Q: The target is an NlpC/P60 domain-containing protein from Comamonadaceae.

Target sequence: MFGHLGSDDSPHFPSQTLVMSDVVLTAMGYLGRPYAYGSSTMQGGFDCSGFVLSLYQRTLGYTLPRTAAEQARATEAIDRSELKPGDLVFFNTLRRKFSHVGVYIGDGRFIHSPRAGASIRVENMNVRYWRSRFNGARRVITPELAQTVAAASV

Starting minibinder: QESAIEIILSFLYDYKMKHGMSNRELRRLHRRFLRMDEALGLTNEELRAAVQAEMAAGTPPTPQEREEDAADDAAEQ

Here is the predicted structure of the unmutated complex.
Amino acid sequence: MFGHLGSDDSPHFPSQTLVMSDVVLTAMGYLGRPYAYGSSTMQGGFDCSGFVLSLYQRTLGYTLPRTAAEQARATEAIDRSELKPGDLVFFNTLRRKFSHVGVYIGDGRFIHSPRAGASIRVENMNVRYWRSRFNGARRVITPELAQTVAAASV
Amino acid sequence: QESAIEIILSFLYDYKMKHGMSNRELRRLHRRFLRMDEALGLTNEELRAAVQAEMAAGTPPTPQEREEDAADDAAEQ
Repeated sequence: MFGHLGSDDSPHFPSQTLVMSDVVLTAMGYLGRPYAYGSSTMQGGFDCSGFVLSLYQRTLGYTLPRTAAEQARATEAIDRSELKPGDLVFFNTLRRKFSHVGVYIGDGRFIHSPRAGASIRVENMNVRYWRSRFNGARRVITPELAQTVAAASV
Repeated sequence: QESAIEIILSFLYDYKMKHGMSNRELRRLHRRFLRMDEALGLTNEELRAAVQAEMAAGTPPTPQEREEDAADDAAEQ
């Protein structure tokens, strides 16, 4: 959020990293919420992409598409080595590219709504199951954040 | 080459899982640790030590932090 700007127009915009730490903190508040296929509400629970949609809507007011594959297409591809907290991590859990999505929280870990019968939880990308299914890392870039980052970093 | 924000978030997650932590506490401590790092210009090793020391000290919320807690609570309703 950009607060009230001064008359000198000094750049008071939050960095991408600071904005994304709020995403991760909000995600930690979801821990233990149940999975629900096709749901994206606190009362109904969350499927994997519904969790991500709800998270970004609540934190940034930004509406990502409903499905994991659509979320992949609507975000910027990044190298795995460039992952920062708040970035999206995608996996092939249903023999389809970008069939599962979670949110990177640092230290090789991600938070996600995994499947029916389970709750939102943290797992490690480096264990064999997730490592072998990794489809890519992506970064959410909102129009406002893209303008702010570009103006500040040039 | 771990950033200060990654150190803080990893510490908070690990602490939450080991000892428990409310969402109110999580947000308050995140702000506090970020402010500590910004004010003191800490190296990564200094930051790790400082966040552990701050938790051990059990420092109560400041007036500013209490206002921020209240704002966070209102936003979650």

A: All structures and binding outcomes discussed here are computed predictions, not measurements.

Q: What happens when the binder's Ser10, in helix 1, changes to Leu?

A: The variant is more likely to bind, by the model, and becomes the parent sequence. Serine only grazes the target's Asp107 and Arg109, whereas leucine rests against Ile105, Gly106 and Asp107. A larger nonpolar side chain probably covers this patch better. Nearby, binder Tyr13 trades contact with target Arg109 for Leu31.

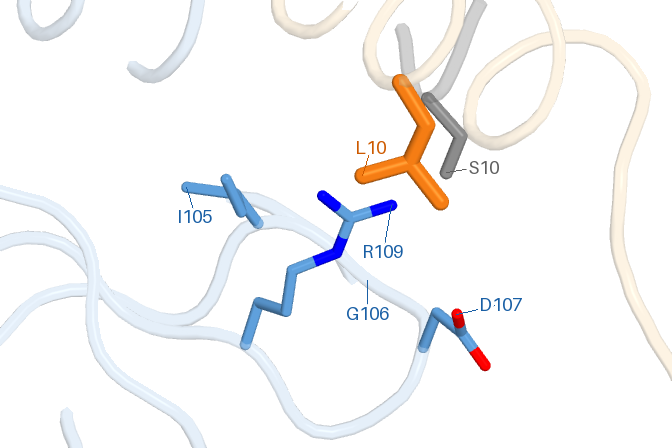
Ser10 to Leu, with the old side chain gray, the new one orange, and target Ile105, Gly106, Asp107 and Arg109 blue. Here and below, any dashes link polar atoms that lie close in one sampled model; the discussion ignores those that don't recur across predictions.

Q: How about Glu2 to Leu, in the opening loop, together with Leu34 to Val, in helix 2?

A: This is expected to be a stronger binder, and both substitutions carry forward. Glu2 has no lasting partner, while Leu2 lies against target Asp107. Leu34 skims the target's Leu18 and Ser21, while Val34 nestles against Phe13 and Leu18, suggesting a better hydrophobic fit. Binder Arg27 also gains a salt bridge to target Asp22. This step alone cannot divide the credit.

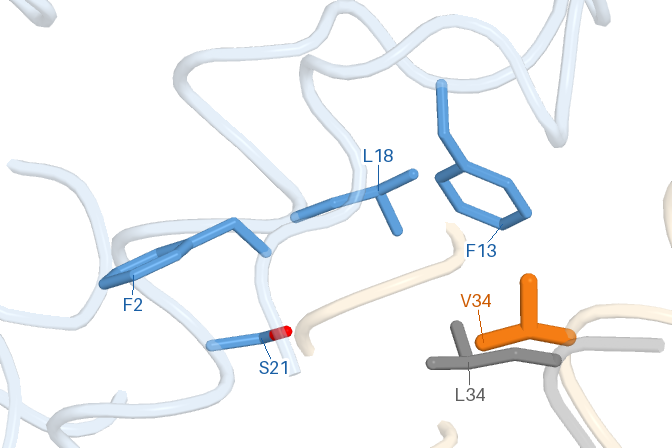
Leu34 to Val, beside target Phe2, Phe13, Leu18 and Ser21.

Q: And Ile5 to Gln, in helix 1?

A: It is superior by the score and joins the parent sequence. Isoleucine touches the target's Phe13, Thr17 and Ser21. Glutamine still lies against the first two, reaches Pro85, and hydrogen-bonds to Ser21 and the Thr17 backbone. Its amide seems to suit this partly polar site, although binder His30 loses its own hydrogen bond to target Ser21.

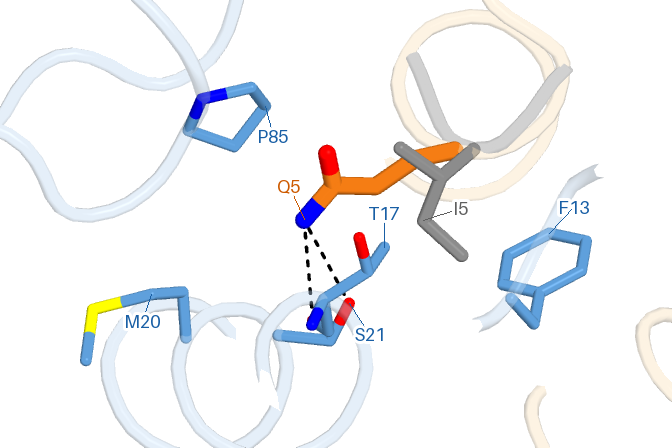
Ile5 to Gln, among target Phe13, Thr17, Ser21 and Pro85.

Q: What if that Gln5 goes to Ser?

A: The score is about level, so Gln5 stays. Serine keeps the contact with target Phe13 and the hydrogen bond to Ser21, but gives up Thr17 and Pro85. The bond both variants share may therefore matter more than glutamine's reach.

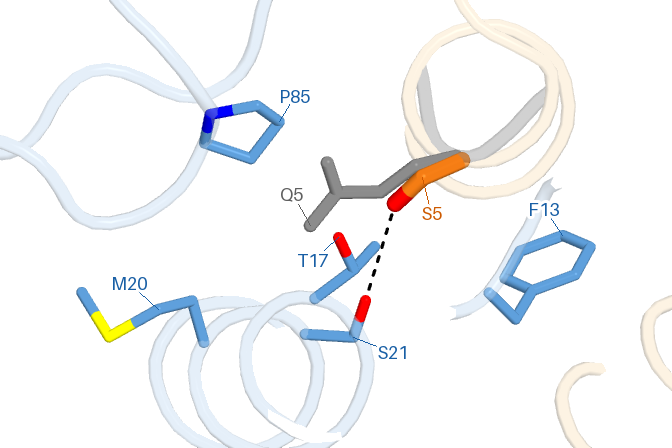
Gln5 to Ser, with target Phe13, Thr17, Ser21 and Pro85.

Q: How does Leu10 to Ile compare?

A: By the model, it is about as likely to bind, and leucine remains. Both cover the target's Ile105 and Gly106, and isoleucine adds Asp107 and Arg109 without evident benefit. Either nonpolar shape appears to serve.

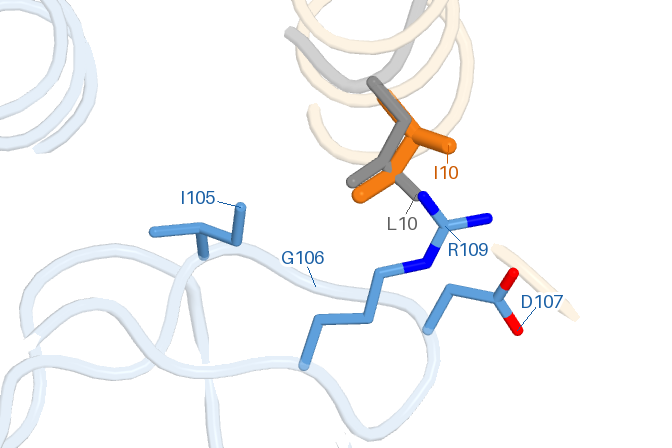
Leu10 to Ile, against target Ile105, Gly106, Asp107 and Arg109.

Q: The next step pairs Glu6 to Leu with Leu12 to Met, both in helix 1. What follows?

A: The pair is far less likely to bind, by the model, and is dropped. In the parent sequence, Glu6 lies against target Pro85 and Gly106 and hydrogen-bonds to the Asp107 backbone, while Leu12 just brushes target Met28. The variant cannot be placed reliably on the target. Leucine's inability to make Glu6's bond is a plausible cause, but the two substitutions are not separated.

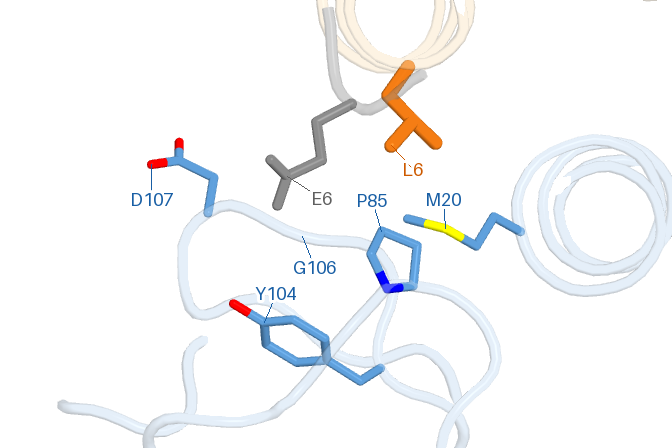
Glu6 to Leu, near target Pro85, Tyr104, Gly106 and Asp107.

Q: What does changing Val34 back to Leu do?

A: It gives an expected weaker binder, so valine stays. Valine's packing against target Phe13 and Leu18 shrinks to a glancing touch on Leu18, and binder Ala4 and Gln5 lose Phe13 too. This isolates a benefit of Val34, perhaps because its compact shape lets both helices close around that target ring.

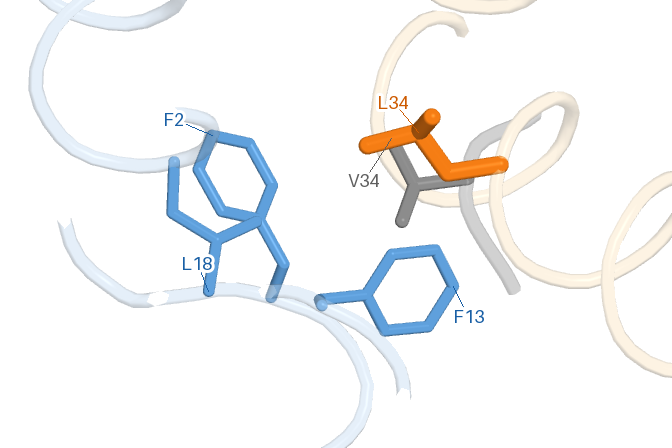
Val34 to Leu, beside target Phe2, Phe13 and Leu18.

Q: And Ala71 to Val, in helix 4?

A: It is neither superior nor inferior by the score, and is not kept. Neither residue has a consistent target contact, so the added bulk presumably has nothing to engage.

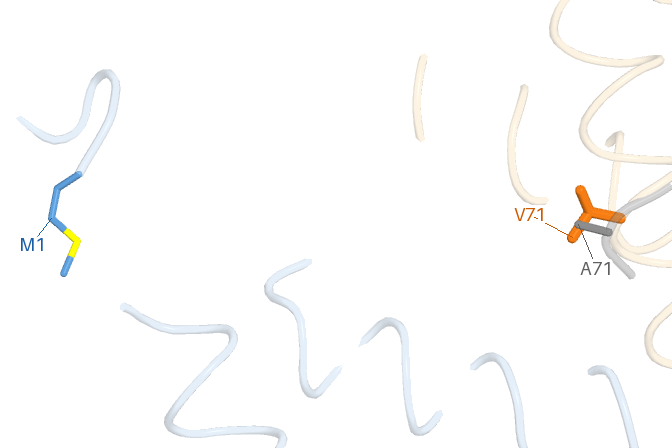
Ala71 to Val, with target Met1.

Q: What comes of Glu38 to Arg, in helix 2?

A: Expected binding is about the same, and Glu38 stays. Glutamate hydrogen-bonds to target Ser10; arginine instead leans on Asp8 and Ser10 and bonds to the Phe13 backbone. This stretch of the target seems to accommodate either charge.

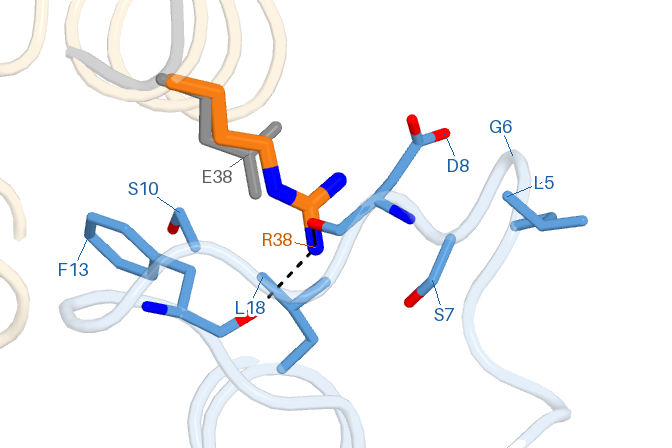
Glu38 to Arg, near target Asp8, Ser10 and Phe13.

Q: What about Glu6 to Asn?

A: That is far inferior by the score and is set aside. No dependable bound arrangement emerges, so there are no new contacts to compare. Asparagine is polar but shorter and uncharged, and may be unable to replace glutamate's hydrogen bond to the target's Asp107 backbone.

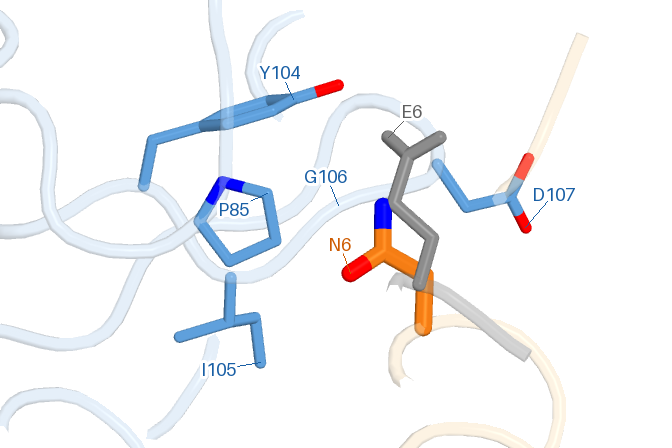
Glu6 to Asn, beside target Pro85, Gly106 and Asp107.

Q: Suppose Leu12 to Gln, in helix 1, comes with Arg31 to Met, in helix 2?

A: A much weaker binder is expected, and neither is kept. Position 12 moves from grazing target Met28 to grazing Leu25. Met31 meets target Leu18, where arginine has no stable partner, and binder Leu26 loses target Leu25. These modest shifts do not explain so large a drop, nor show which substitution causes it.

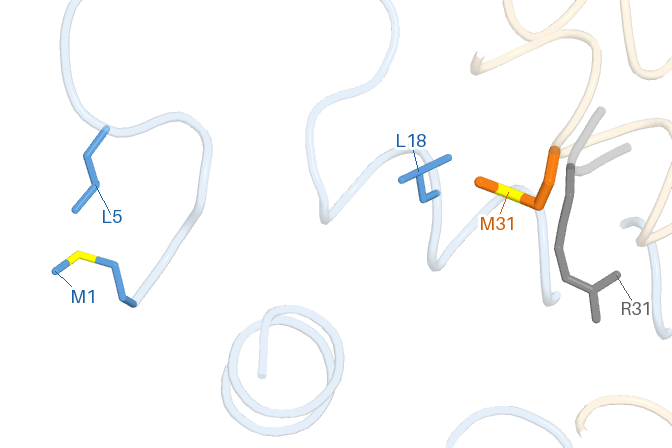
Arg31 to Met, with target Met1, Leu5 and Leu18.

Q: How does Glu6 to Ile fare?

A: By the model, it is far less likely to bind, so Glu6 remains. The binder sits differently, with isoleucine against target Val24 and Pro85, and without the Gly106 contact or the Asp107 backbone bond. Together with the leucine and asparagine variants, this suggests that the site needs both glutamate's length and its hydrogen-bonding carboxylate.

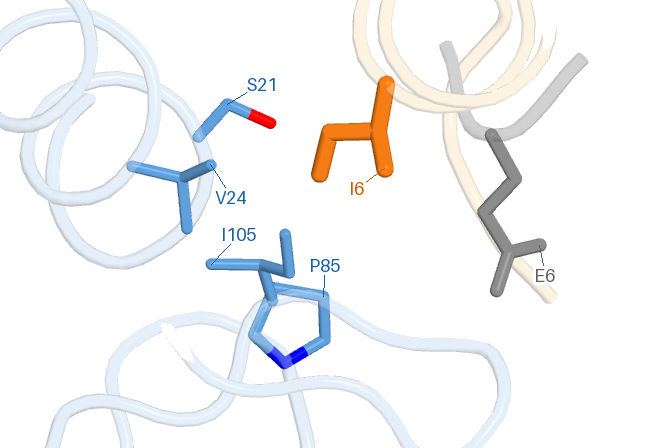
Glu6 to Ile, with the old binder laid onto the new pose, near target Ser21, Val24, Pro85 and Ile105.

Q: What of Leu9 to Gln, in helix 1, plus Arg31 to Val?

A: The combination is far inferior by the score and is discarded. Leu9 normally sits among the target's Val24, Leu25 and Pro85, while Arg31 holds no regular contact. The variant's placement is uncertain. Putting an amide into that nonpolar patch is the likelier cause, though a role for position 31 cannot be excluded.

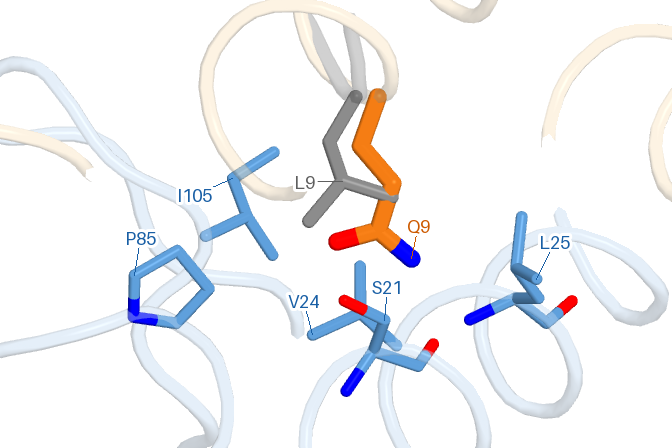
Leu9 to Gln, with the variant laid onto the earlier design's pose, near target Val24, Leu25 and Pro85.

Q: And Asn23 to Gln, in helix 2?

A: The modelled likelihood of binding hardly moves, and the parent sequence stands. Asparagine only just reaches target Gly29; the longer glutamine rests on it and hydrogen-bonds to the backbones of Leu25 and Gly29. The contacts do not explain why these bonds bring no gain, though exposed polar groups do compete with water.

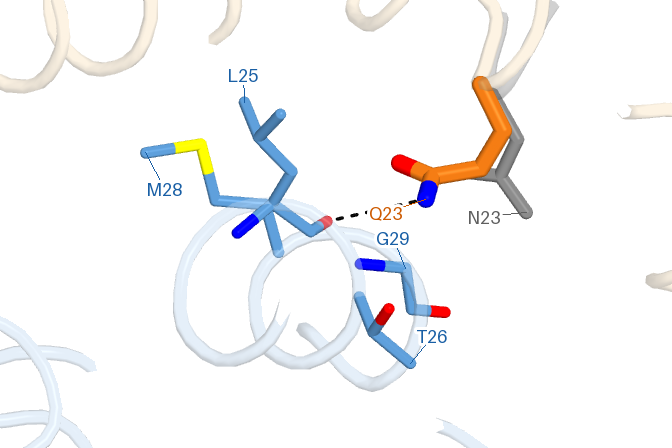
Asn23 to Gln, beside target Leu25, Thr26, Met28 and Gly29.

Q: What does Ala39 to Ser, also in helix 2, do?

A: It comes out about even by the score, so alanine stays. Neither side chain steadily engages the target, which probably leaves the new hydroxyl with no part in the interface.

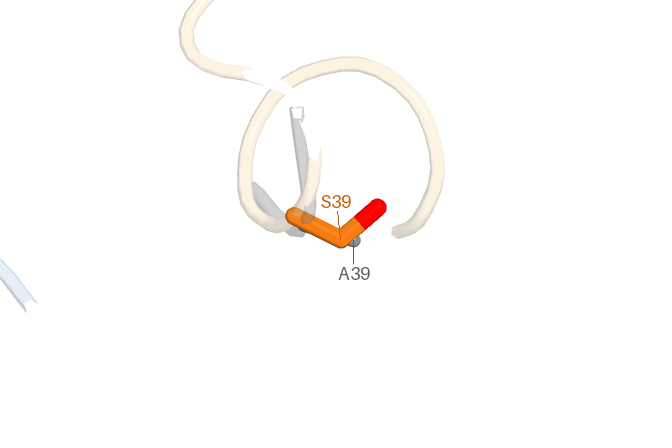
Ala39 to Ser, with no target residue close enough to be drawn.

Q: How does Leu9 to Tyr turn out?

A: It is expected to be a far weaker binder and is not adopted. Leucine fits against target Val24, Leu25 and Pro85, but with tyrosine the model finds no convincing way to seat the binder. The ring may be too bulky, or its hydroxyl too polar. Like the glutamine variant, this points toward a medium-sized aliphatic side chain here.

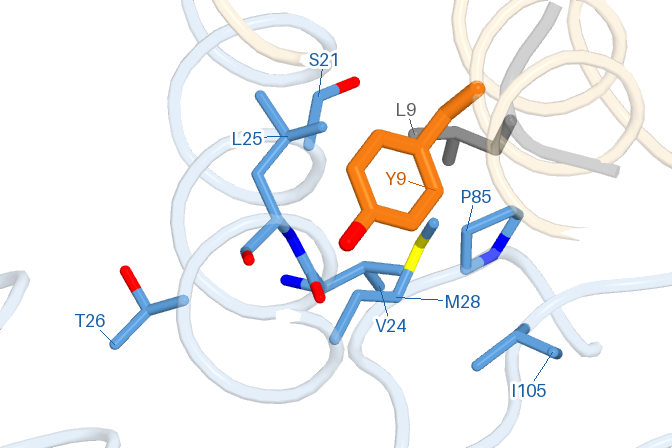
Leu9 to Tyr, with the variant laid onto the earlier design's pose, among target Val24, Leu25, Met28 and Pro85.

Q: What happens with Asp14 to Glu, in helix 1?

A: Binding is about equally likely, by the model, and Asp14 is retained. Both acids form a salt bridge with target Arg109, whose flexible side chain can presumably absorb the difference in length.

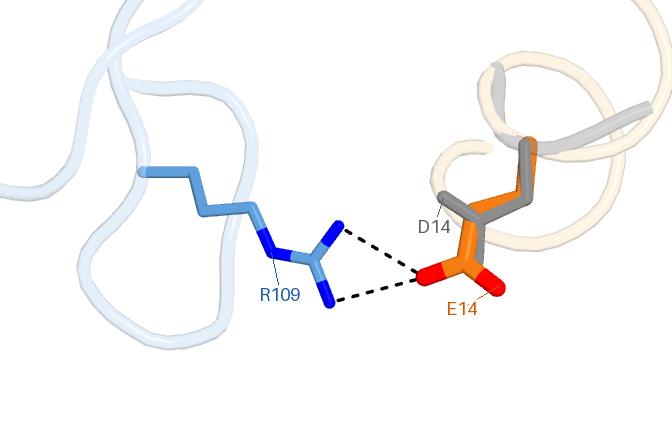
Asp14 to Glu, with target Arg109.

Q: And Val34 to Thr?

A: By the score it is far inferior, so Val34 stays. Threonine does not maintain valine's contacts with target Phe13 and Leu18, and binder Asp37 also loses Phe13. The two side chains are nearly the same shape, so replacing a methyl with a hydroxyl probably spoils a hydrophobic fit.

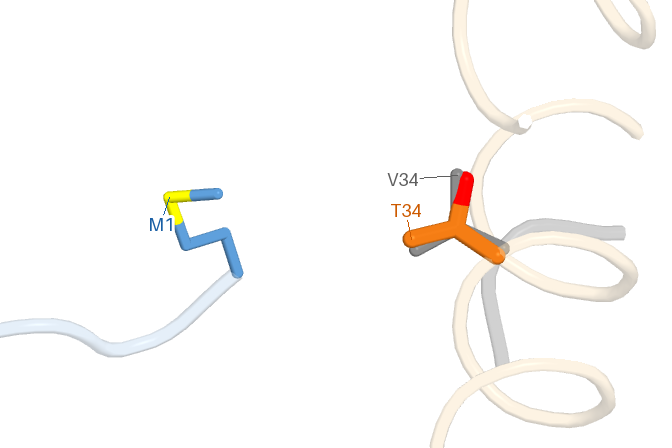
Val34 to Thr, with the old binder laid onto the new pose and target Met1 drawn.

Q: How about Asn23 to His?

A: Expected strength is much the same, and Asn23 remains. Histidine skims the target's Leu25, Thr26 and Gly29, where asparagine skims only Gly29. With glutamine also neutral, this position looks peripheral.

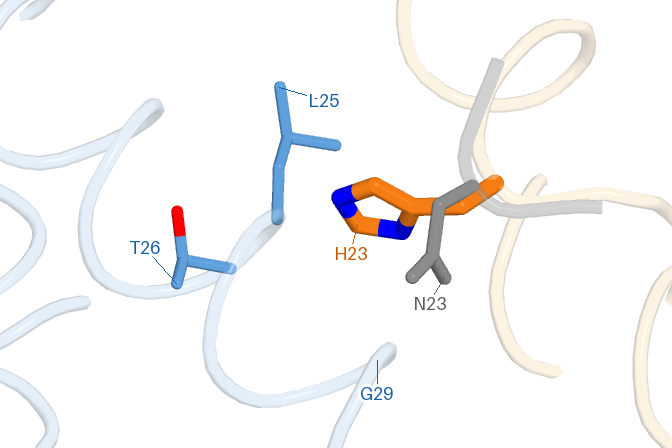
Asn23 to His, near target Leu25, Thr26 and Gly29.

Q: Which design is best overall?

A: The one carrying Glu2 to Leu, Ile5 to Gln, Ser10 to Leu and Leu34 to Val. It is far superior to the start by the score, and its interface is predicted with confidence.

Final sequence: QLSAQEIILLFLYDYKMKHGMSNRELRRLHRRFVRMDEALGLTNEELRAAVQAEMAAGTPPTPQEREEDAADDAAEQ

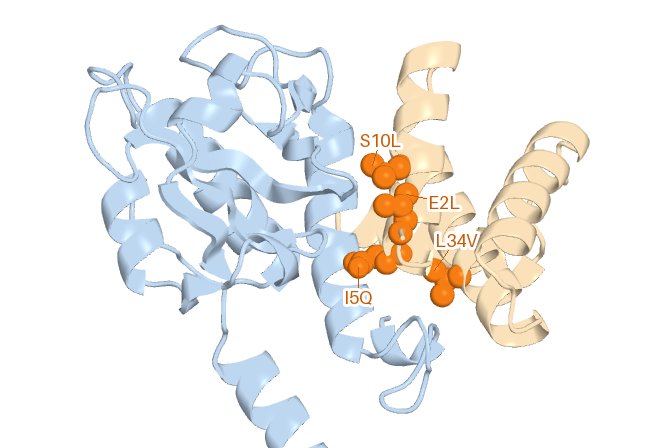
The whole final complex, with the target pale blue, the binder pale orange, and side chains that differ from the start as orange spheres.

Q: So what does this target want from a binder?

A: In binder helix 1, the predictions favor Glu6 reaching the target's Asp107 backbone, and Leu9 against the target's Val24, Leu25 and Pro85. They also favor Gln or Ser at position 5, bonding to target Ser21, and Leu or Ile at position 10, over target Ile105 and Gly106. In helix 2 they favor a small, nonpolar Val34 against target Phe13 and Leu18.

Either acid serves at binder position 14, and positions 23, 38, 39 and 71 tolerate the substitutions tried. Binder Leu2, Tyr13, Leu26 and Arg27 make contacts, but their individual worth is untested. The predictions argue against shorter or nonpolar residues at binder position 6, polar or bulky ones at 9, larger or polar ones at 34, and the pairing of Gln12 with Met31.